A surface that mixes acidic side chains, aromatic rings and exposed backbone poses an awkward problem: a binder has to cover the rings while giving a partner to each polar group it takes out of water. Here that surface belongs to the divalent-cation tolerance protein CutA, and the binder is a nanobody.

Target: MVQDEYIIVMTTVPSDVVGMRIANALLEKQLAPCVNMVGGVRSIYTWKGQVNDEAELILITKTRAALFEQVRAEIVANHPYECPEILAIPILAGHQPYLDWIGENTTPRANHPPTGPVGPVTRLT

Starting nanobody: QVQLQESGGGLVQAGGSLRLSCAASGRISSIKFVGWFRQAPGKEREFVATVNLKNDVAVYADFVKGRFTLSRDNAKNMVYLQMNSLKPEDTAVYYCGAGDGSPRGLRPESYDYWGQGTQVTVSS

Predicted complex (target, then binder):
Amino acid sequence: MVQDEYIIVMTTVPSDVVGMRIANALLEKQLAPCVNMVGGVRSIYTWKGQVNDEAELILITKTRAALFEQVRAEIVANHPYECPEILAIPILAGHQPYLDWIGENTTPRANHPPTGPVGPVTRLT
Amino acid sequence: QVQLQESGGGLVQAGGSLRLSCAASGRISSIKFVGWFRQAPGKEREFVATVNLKNDVAVYADFVKGRFTLSRDNAKNMVYLQMNSLKPEDTAVYYCGAGDGSPRGLRPESYDYWGQGTQVTVSS
């Protein structure tokens, strides 16, 4: 089913600069072909017994479900918050050409190159 | 439990540079992020910059525009704010703050510990 193949990953960021840093990192590593950045967000939450009210932005990342852990790790690596909000939502249904585009423009598996002196190699750990 | 002490403030002419230092002591292993704020007379404490100590991601306020740079010396438990191309409007008391686990936000309310502040005065 489509809901087991494609997801939306939602995360909040404190500024445009952080949002662009994360979006560029995801695009550069082909972990997502598109990230929407939505402003005008007020985040109201409780911390240490107090209610906080902060302006934030939401990033909406479209990707394959199989890539969630790589997306999550990349967001964590580039996020200023100690415990960032990173949630996956399954896509129940979508316009198939758009879903195909997501699949075509996200990293397949690394089926090579082997480690070696031949061109750039992404380190896998 | 955590004590913070700022230093490095002073008087400088416009266009000049200063390096502020924040020394941390006490139960510093609980600290997750360190930030710099500033407060001019009659104004609210304003965010300047912060760094996440786990991944070294730094965030700067828009007015910084590349003029300030955070750095760290982990061996000495020091965080530095290098301030270049200073302007008279940068005149303020600069505070370093630290937090032990706010889930989000860069506001002063996210910081649990504060230093006493160091005065920066930029003359025209």
């Amino acid at each position: 089913m489509v809901q087991d193949e494609y997801i939306i990953v939602m995360t909040t960021v404190p500024s445009d600069v952080v949002g662009m840093r994360i979006a560029n990192a995801l695009l550069e590593k082909q972990l997502a072909p598109c990230v929407n950045m939505v402003g005008g967000v007020r985040s109201i939450y409780t911390w240490k017994g107090q209610v906080n009210d902060e302006a934030e932005l939401i990033l909406i990342t479209k990707t394959r479900a199989a890539l969630f852990e790589q997306v999550r790790a990349e967001i964590v690596a580039n996020h200023p918050y100690e415990c960032p909000e990173i949630l996956a939502i399954p896509i129940l249904a979508g316009h198939q050409p758009y879903l195909d585009w997501i699949g075509e423009n996200t990293t397949p598996r690394a089926n090579h190159p082997p480690t070696g002196p031949v061109g750039p190699v992404t380190r896998l750990t | 439990q955590v004590q913070l002490q700022e230093s490095g403030g002073g008087l400088v002419q416009a266009g000049g540079s200063l390096r502020l230092s924040c020394a941390a002591s006490g139960r510093i292993s609980s600290i997750k992020f360190v930030g710099w704020f500033r407060q001019a007379p009659g104004k609210e404490r304003e965010f300047v910059a912060t760094v996440n100590l786990k991944n070294d991601v730094a965030v700067y306020a828009d007015f910084v525009k590349g003029r300030f740079t955070l750095s760290r010396d982990n061996a000495k438990n020091m965080v530095y704010l290098q301030m270049n191309s200073l302007k008279p409007e940068d005149t303020a008391v600069y505070y370093c703050g630290a937090g032990d686990g706010s889930p989000r936000g860069l506001r002063p309310e996210s910081y649990d510990y504060w230093g006493q502040g160091t005065q920066v005065t930029v003359s025209s």

Every structure and every effect on binding here is a computed prediction, not a measurement. Numbering is sequential along each chain and follows no antibody scheme.

At the start, CDR2 lies against the target from Val76 to Tyr81, CDR1 touches its Glu82, and CDR3 spreads over its Tyr45, Trp47, Glu54 and Glu56.

## Candidate 1: G101L+S102D+G105F

In CDR3, Gly101 grazes target Trp47 and Glu82, Ser102 rests on Trp47, and the Gly105 backbone hydrogen-bonds to target Glu54. The variant is predicted to leave the nanobody less able to bind. No reliable pose emerges, though an added carboxylate may be unwelcome among the target's glutamates.

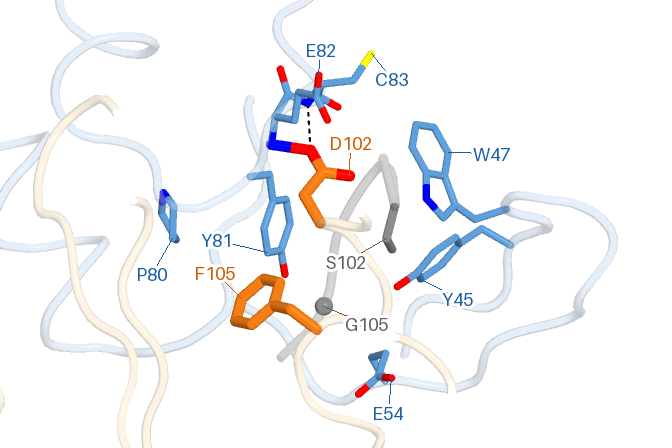
S102D and G105F, with old side chains gray and new ones orange, near target Trp47, Glu54 and Glu82 in blue. The close-ups each come from a single predicted structure, whose polar contacts are dashed; some don't hold up in repeat predictions, and the text doesn't count them.

## Candidate 2: N52D+R107G+S110N

The binder's Asn52, in CDR2, hydrogen-bonds to the target backbone from His79 to Tyr81, while CDR3's Arg107 meets target Glu54 and Ser110 brushes Tyr45. Basically, these mutations push predicted binding downward. The pose is uncertain, but aspartate cannot donate hydrogen bonds as asparagine does, which may contribute.

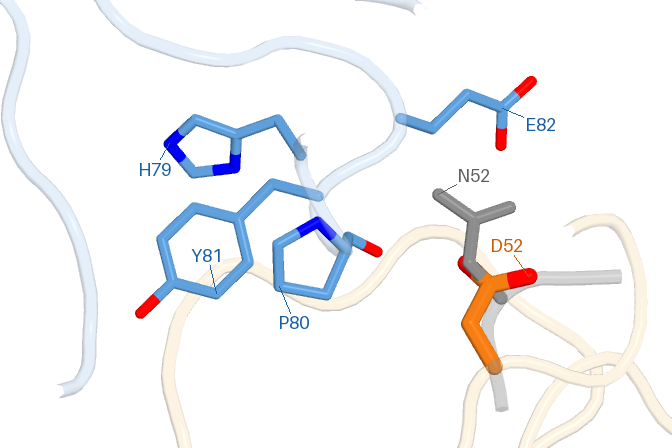
N52D beside target His79, Pro80 and Tyr81.

## Candidate 3: N52K+V57Y+G105N

Binder Asn52 and Gly105 change along with CDR2's Val57, which lies against target Asn78, His79 and Pro80. If we introduce these mutations, we expect looser binding. The model cannot place this variant with confidence; perhaps the larger side chains crowd a close fit.

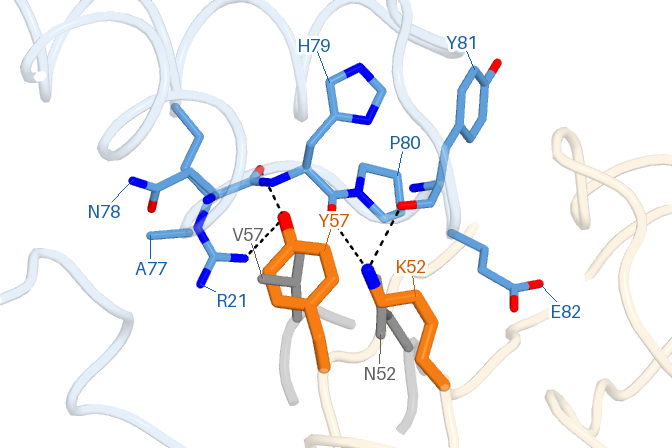
V57Y and N52K near target Asn78, His79 and Pro80.

## Candidate 4: G101K+S102G

Binder Gly101 only skims target Trp47, whereas Ser102 sits against it. The variant is predicted to be better able to bind, and it becomes the running best. Lys101 takes over the Trp47 contact and binder Phe33 meets target Glu82, although binder Arg104 loses its backbone hydrogen bond to Tyr45. Lysine's methylenes may cover the indole better than serine does, or Gly102 may let the loop relax.

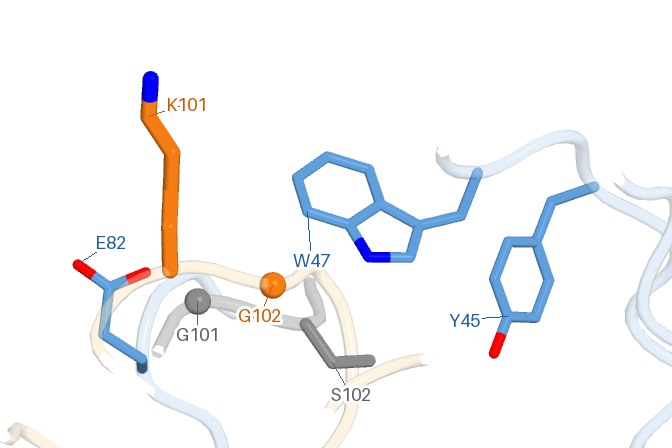
S102G and G101K near target Tyr45, Trp47 and Glu82.

## Candidate 5: R104Y+L106I

CDR3's Arg104 lies against target Tyr45, Tyr81 and Glu54 and forms a salt bridge with Glu56; binder Leu106 makes only glancing contacts nearby. This pair pushes predicted binding sharply downward. There is no dependable pose, but losing the positive charge beside the glutamates is a likely cost.

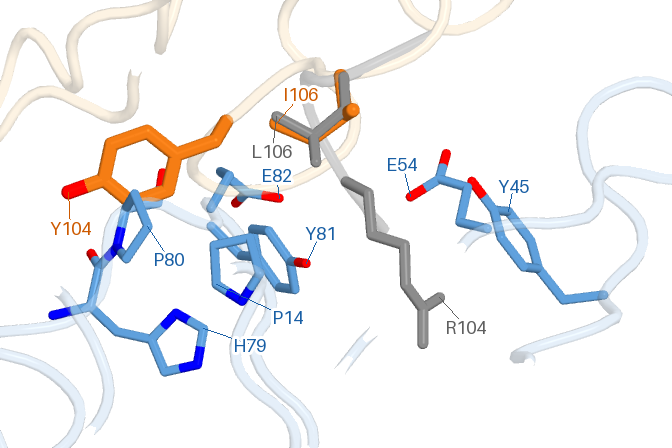
R104Y and L106I laid onto the earlier pose, near target Tyr45, Glu54 and Tyr81.

## Candidate 6: V57H+V59T+R107K+S110R

The binder's CDR2 valines both touch target Pro80, its Arg107 hydrogen-bonds to target Asn52, and its Ser110 grazes Trp47. With these mutations, we expect much looser binding. The placement is unresolved, though polar replacements could spoil the nonpolar cover over the proline.

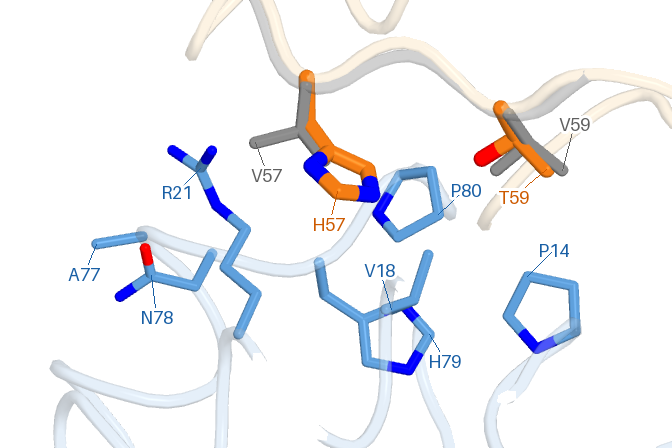
V57H and V59T laid onto the earlier pose, near target Pro14, Arg21 and Pro80.

## Candidate 7: N52Q+N55L+R104K

Binder Asn55 hydrogen-bonds to the target backbone at Val76, Ala77 and His79, where a helix ends. Binder Asn52 holds the adjoining backbone, and Arg104 pairs with target Glu56. The variant is predicted to be far less able to bind. No convincing pose results, but leucine's side chain cannot hydrogen-bond and glutamine may overreach.

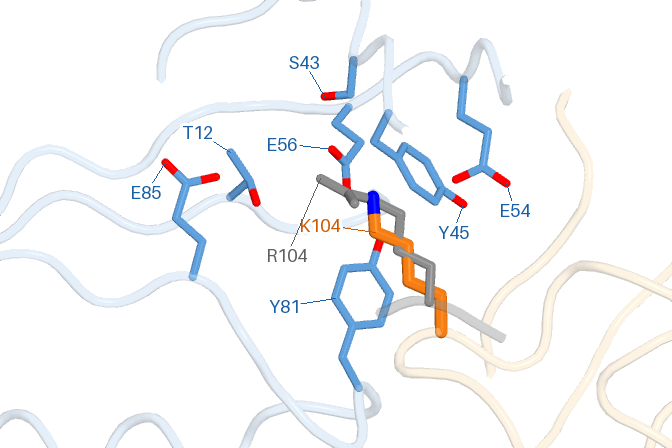
R104K among target Tyr45, Glu54, Glu56 and Tyr81.

## Candidate 8: N52H+S110M

Binder Asn52 bonds to the backbone of target His79 and Tyr81, while Ser110 hardly reaches Trp47. Together, the mutations drive predicted binding steeply down. Without a trustworthy pose the cause is open, although a histidine ring may not fit where the small amide does.

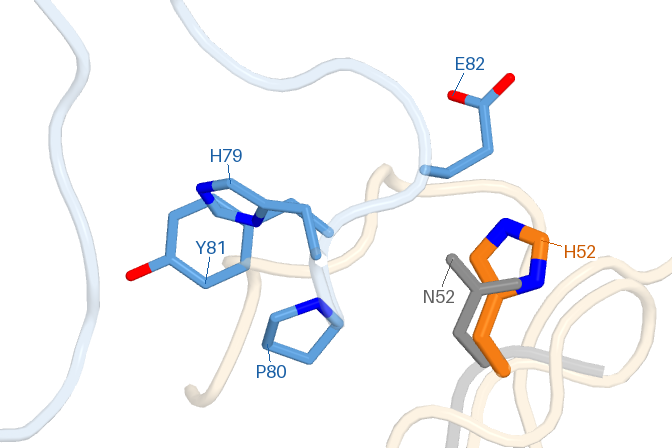
N52H laid onto the earlier pose, beside target His79, Pro80 and Tyr81.

## Candidate 9: N55Y+G102K+R104I

Binder Asn55 holds the helix end, Gly102 skims target Trp47, Glu82 and Cys83, and Arg104 bridges to Glu56. If we make these changes, we expect far looser binding. The model settles on no clear pose, plausibly because both an amide and a salt bridge are removed.

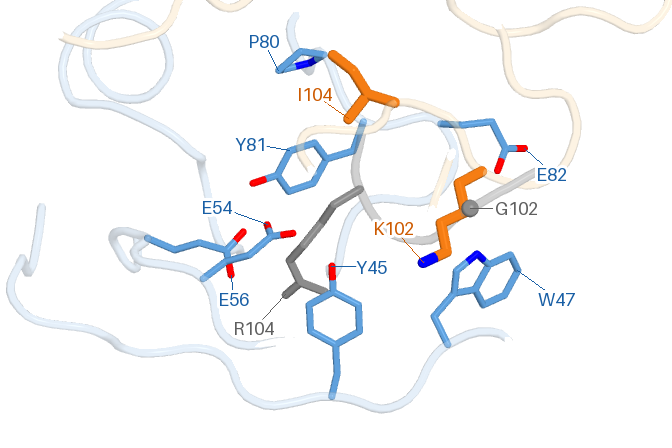
R104I and G102K laid onto the earlier pose, near target Trp47, Glu56 and Glu82.

## Candidate 10: P103L+R104K+E109N

In CDR3, Pro103 rests on target Tyr45 and Trp47, Arg104 pairs with Glu56, and Glu109 brushes target Trp47, Lys48, Gln50 and Asn52. The variant is predicted to leave the nanobody better able to bind, and it becomes the running best.

Leu103 keeps the aromatic contacts, reaches target Cys83, and makes backbone-to-backbone hydrogen bonds with Glu82 and Cys83, probably helped by the NH that proline lacks. Lys104 forms salt bridges with target Glu54 and Glu56, so lysine is tolerable here and suspicion in candidate 7 shifts to the asparagine mutations. Asn109 hydrogen-bonds to target Trp47, Lys48 and Asn52, and binder Leu106 settles onto Glu54 and Tyr81. Any of these could contribute to the gain.

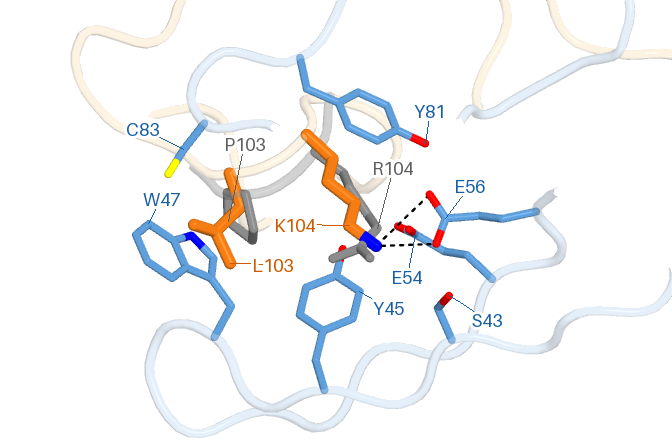
R104K and P103L among target Tyr45, Trp47, Glu54, Glu56 and Cys83.

## Candidate 11: S30I+F33L+G99V+S110E

Ser30 in CDR1 and Gly99 in CDR3 have no lasting target contact; binder Phe33 touches Glu82, and Ser110 grazes target Trp47 and Lys48. Basically, this set pushes predicted binding upward, giving a new running best.

Glu110 hydrogen-bonds to target Tyr45 and lies against Trp47, and Leu33 keeps the Glu82 contact. The binder's backbone gains a hydrogen bond from Gly102 to Glu82 and loses the one from Asn109 to Lys48. Glutamate's reach may explain the gain, but the other mutations could also be shaping the loops.

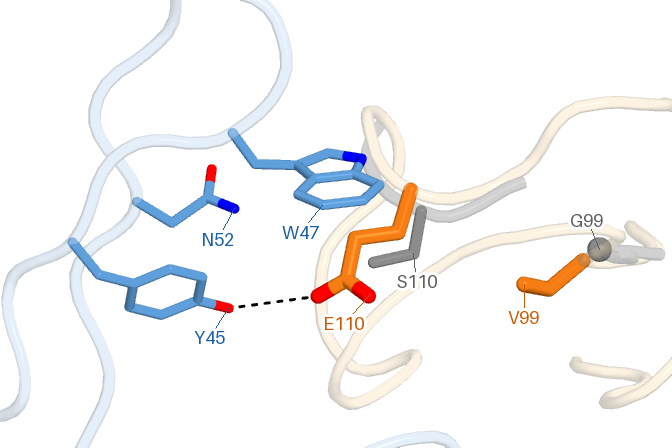
S110E and G99V, with target Tyr45, Trp47 and Asn52.

## Candidate 12: K54L+L103Y

CDR2's Lys54 has no steady partner, while binder Leu103 covers target Tyr45, Trp47 and Cys83. If we introduce this pair, we expect looser binding. Tyr103 keeps leucine's contacts and Leu54 gains none, so neither site explains the loss directly. Binder Glu110 now sits near target Glu54, which may add repulsion.

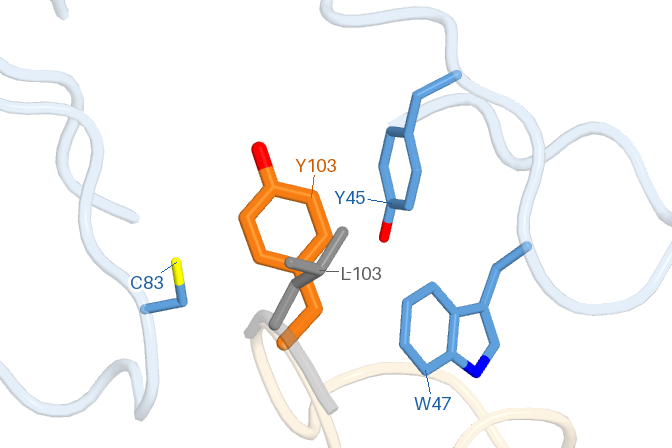
L103Y against target Tyr45, Trp47 and Cys83.

## Candidate 13: L33S+N55S+L106F+D112E

Binder Leu33 touches target Glu82, Asn55 holds the helix end, Leu106 lies on Glu54 and Tyr81, and CDR3's Asp112 pairs with target Lys48. The variant is predicted to be much less able to bind. Its pose is unreliable, though serine may be too short to replace the bonds of Asn55.

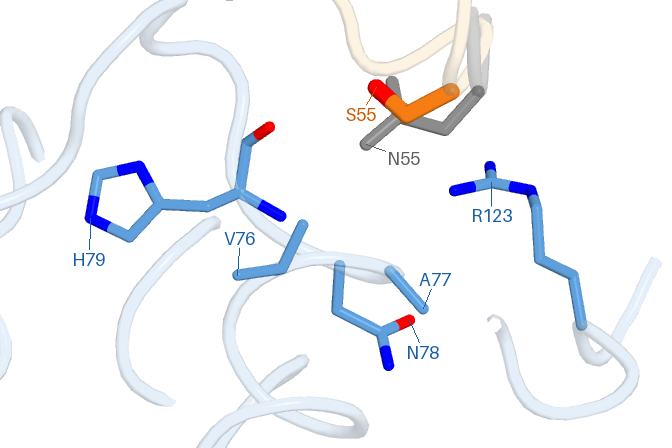
N55S laid onto the earlier pose, near target Val76, Ala77 and His79.

## Candidate 14: V57E+K104I

Binder Val57 sits against target Arg21 and Asn78 to Pro80, and Lys104 pairs with target Glu54 and Glu56. These mutations send predicted binding far downward. No firm pose remains, but as in candidates 5 and 9, an uncharged residue at 104 probably leaves the acidic patch uncompensated.

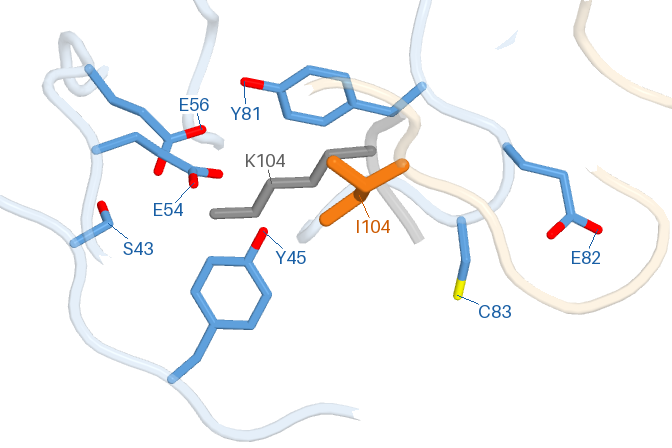
K104I laid onto the earlier pose, among target Tyr45, Glu54, Glu56 and Tyr81.

## Candidate 15: L103I+L106I

Binder Leu103 contacts target Tyr45, Trp47 and Cys83, and Leu106 contacts Glu54 and Tyr81. With isoleucine at both positions, we expect looser binding. Ile103 keeps its backbone bonds but no longer packs against Tyr45 or Cys83, and Ile106 loses Tyr81. Branching nearer the backbone seems to cost reach.

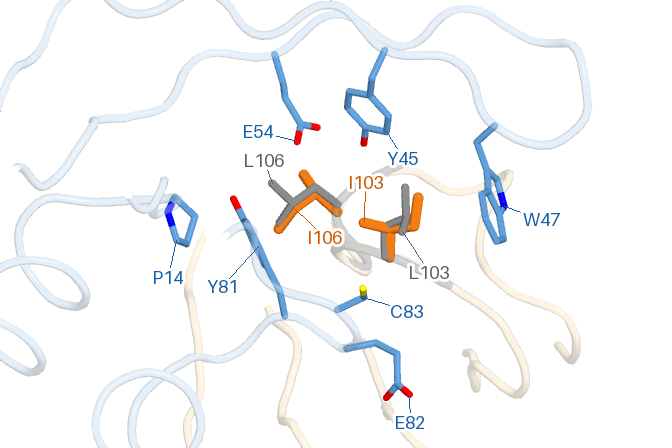
L103I and L106I near target Tyr45, Trp47, Tyr81 and Cys83.

## Candidate 16: D56G+N109P

CDR2's Asp56 makes no persistent contact, while binder Asn109 hydrogen-bonds to target Trp47, Gln50 and Asn52. The variant is predicted to be less able to bind. Pro109 merely leans on Gln50, likely because it has neither a backbone NH nor a side-chain amide to offer.

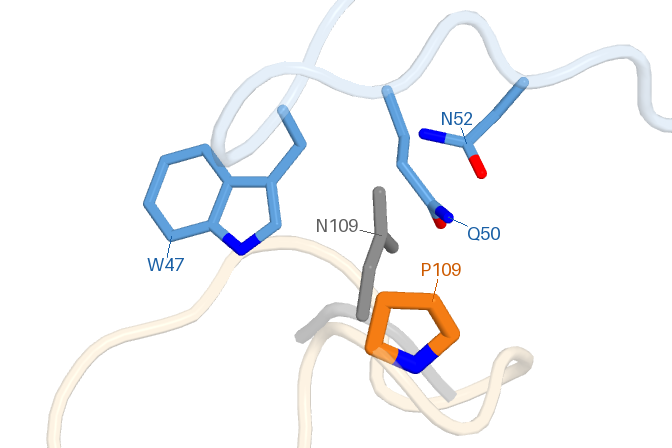
N109P beside target Trp47, Gln50 and Asn52.

## Candidate 17: K32V+K101Q+L106I+E110D

CDR1's Lys32 rests on target Glu82. In CDR3, Lys101 now only brushes target Trp47 and Glu82, Leu106 covers Glu54 and Tyr81, and Glu110 bonds to Tyr45. Basically, the set pushes predicted binding a long way down.

Val32 keeps its contact and Gln101 stays peripheral, but Ile106 again loses Tyr81, and Asp110 bonds to Trp47 instead of Tyr45. Binder Asn109 loses its backbone bond to Trp47, although Arg107 gains a hydrogen bond to target Asn52. Withdrawal from the tyrosines may account for part of the drop.

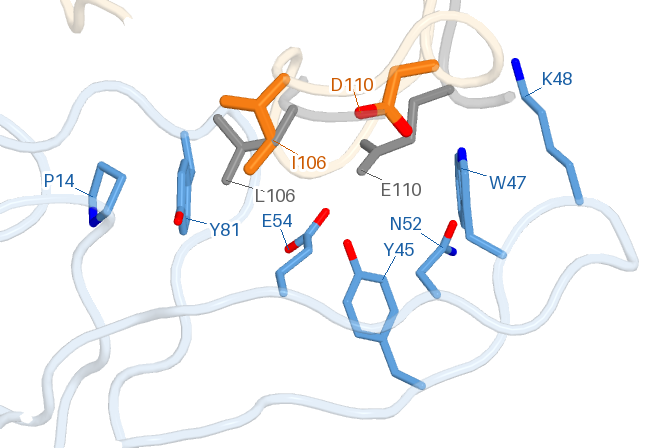
L106I and E110D near target Tyr45, Trp47, Glu54 and Tyr81.

## What this target wants

The overall best is candidate 11, which carries G101K+S102G, P103L+R104K+E109N and S30I+F33L+G99V+S110E. It is predicted to bind far better than the start, with moderate confidence in the modelled interface.

Final nanobody: QVQLQESGGGLVQAGGSLRLSCAASGRISIIKLVGWFRQAPGKEREFVATVNLKNDVAVYADFVKGRFTLSRDNAKNMVYLQMNSLKPEDTAVYYCGAVDKGLKGLRPNEYDYWGQGTQVTVSS

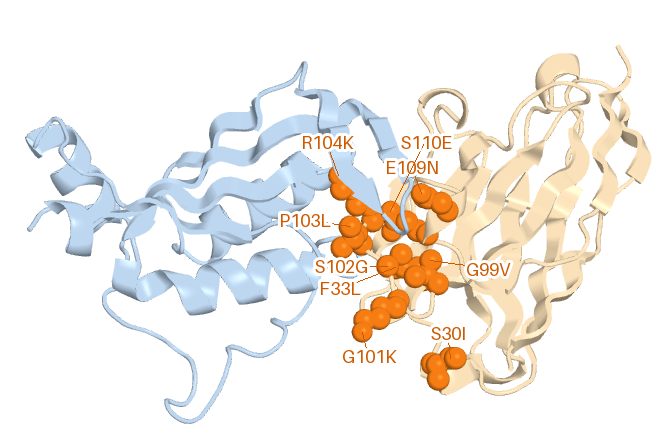
The final complex, with the target pale blue, the binder pale orange and side chains that differ from the start as orange spheres.

Because the mutations come in groups, preferences at single positions are inferences. In CDR2, the predictions favor asparagines at binder positions 52 and 55 to bond to exposed target backbone, and valines at 57 and 59 over target Pro80.

In CDR3, they favor a positive charge at 104 facing target Glu54 and Glu56, glycine at 102, and leucines at 103 and 106 that reach the target's aromatic rings. Around these, binder Asn109 and Glu110 supply hydrogen bonds, and Asp112 pairs with target Lys48. The predictions argue against replacing the CDR2 asparagines, making those valines polar, neutralizing 104, or using isoleucine at 103 or 106 and proline at 109.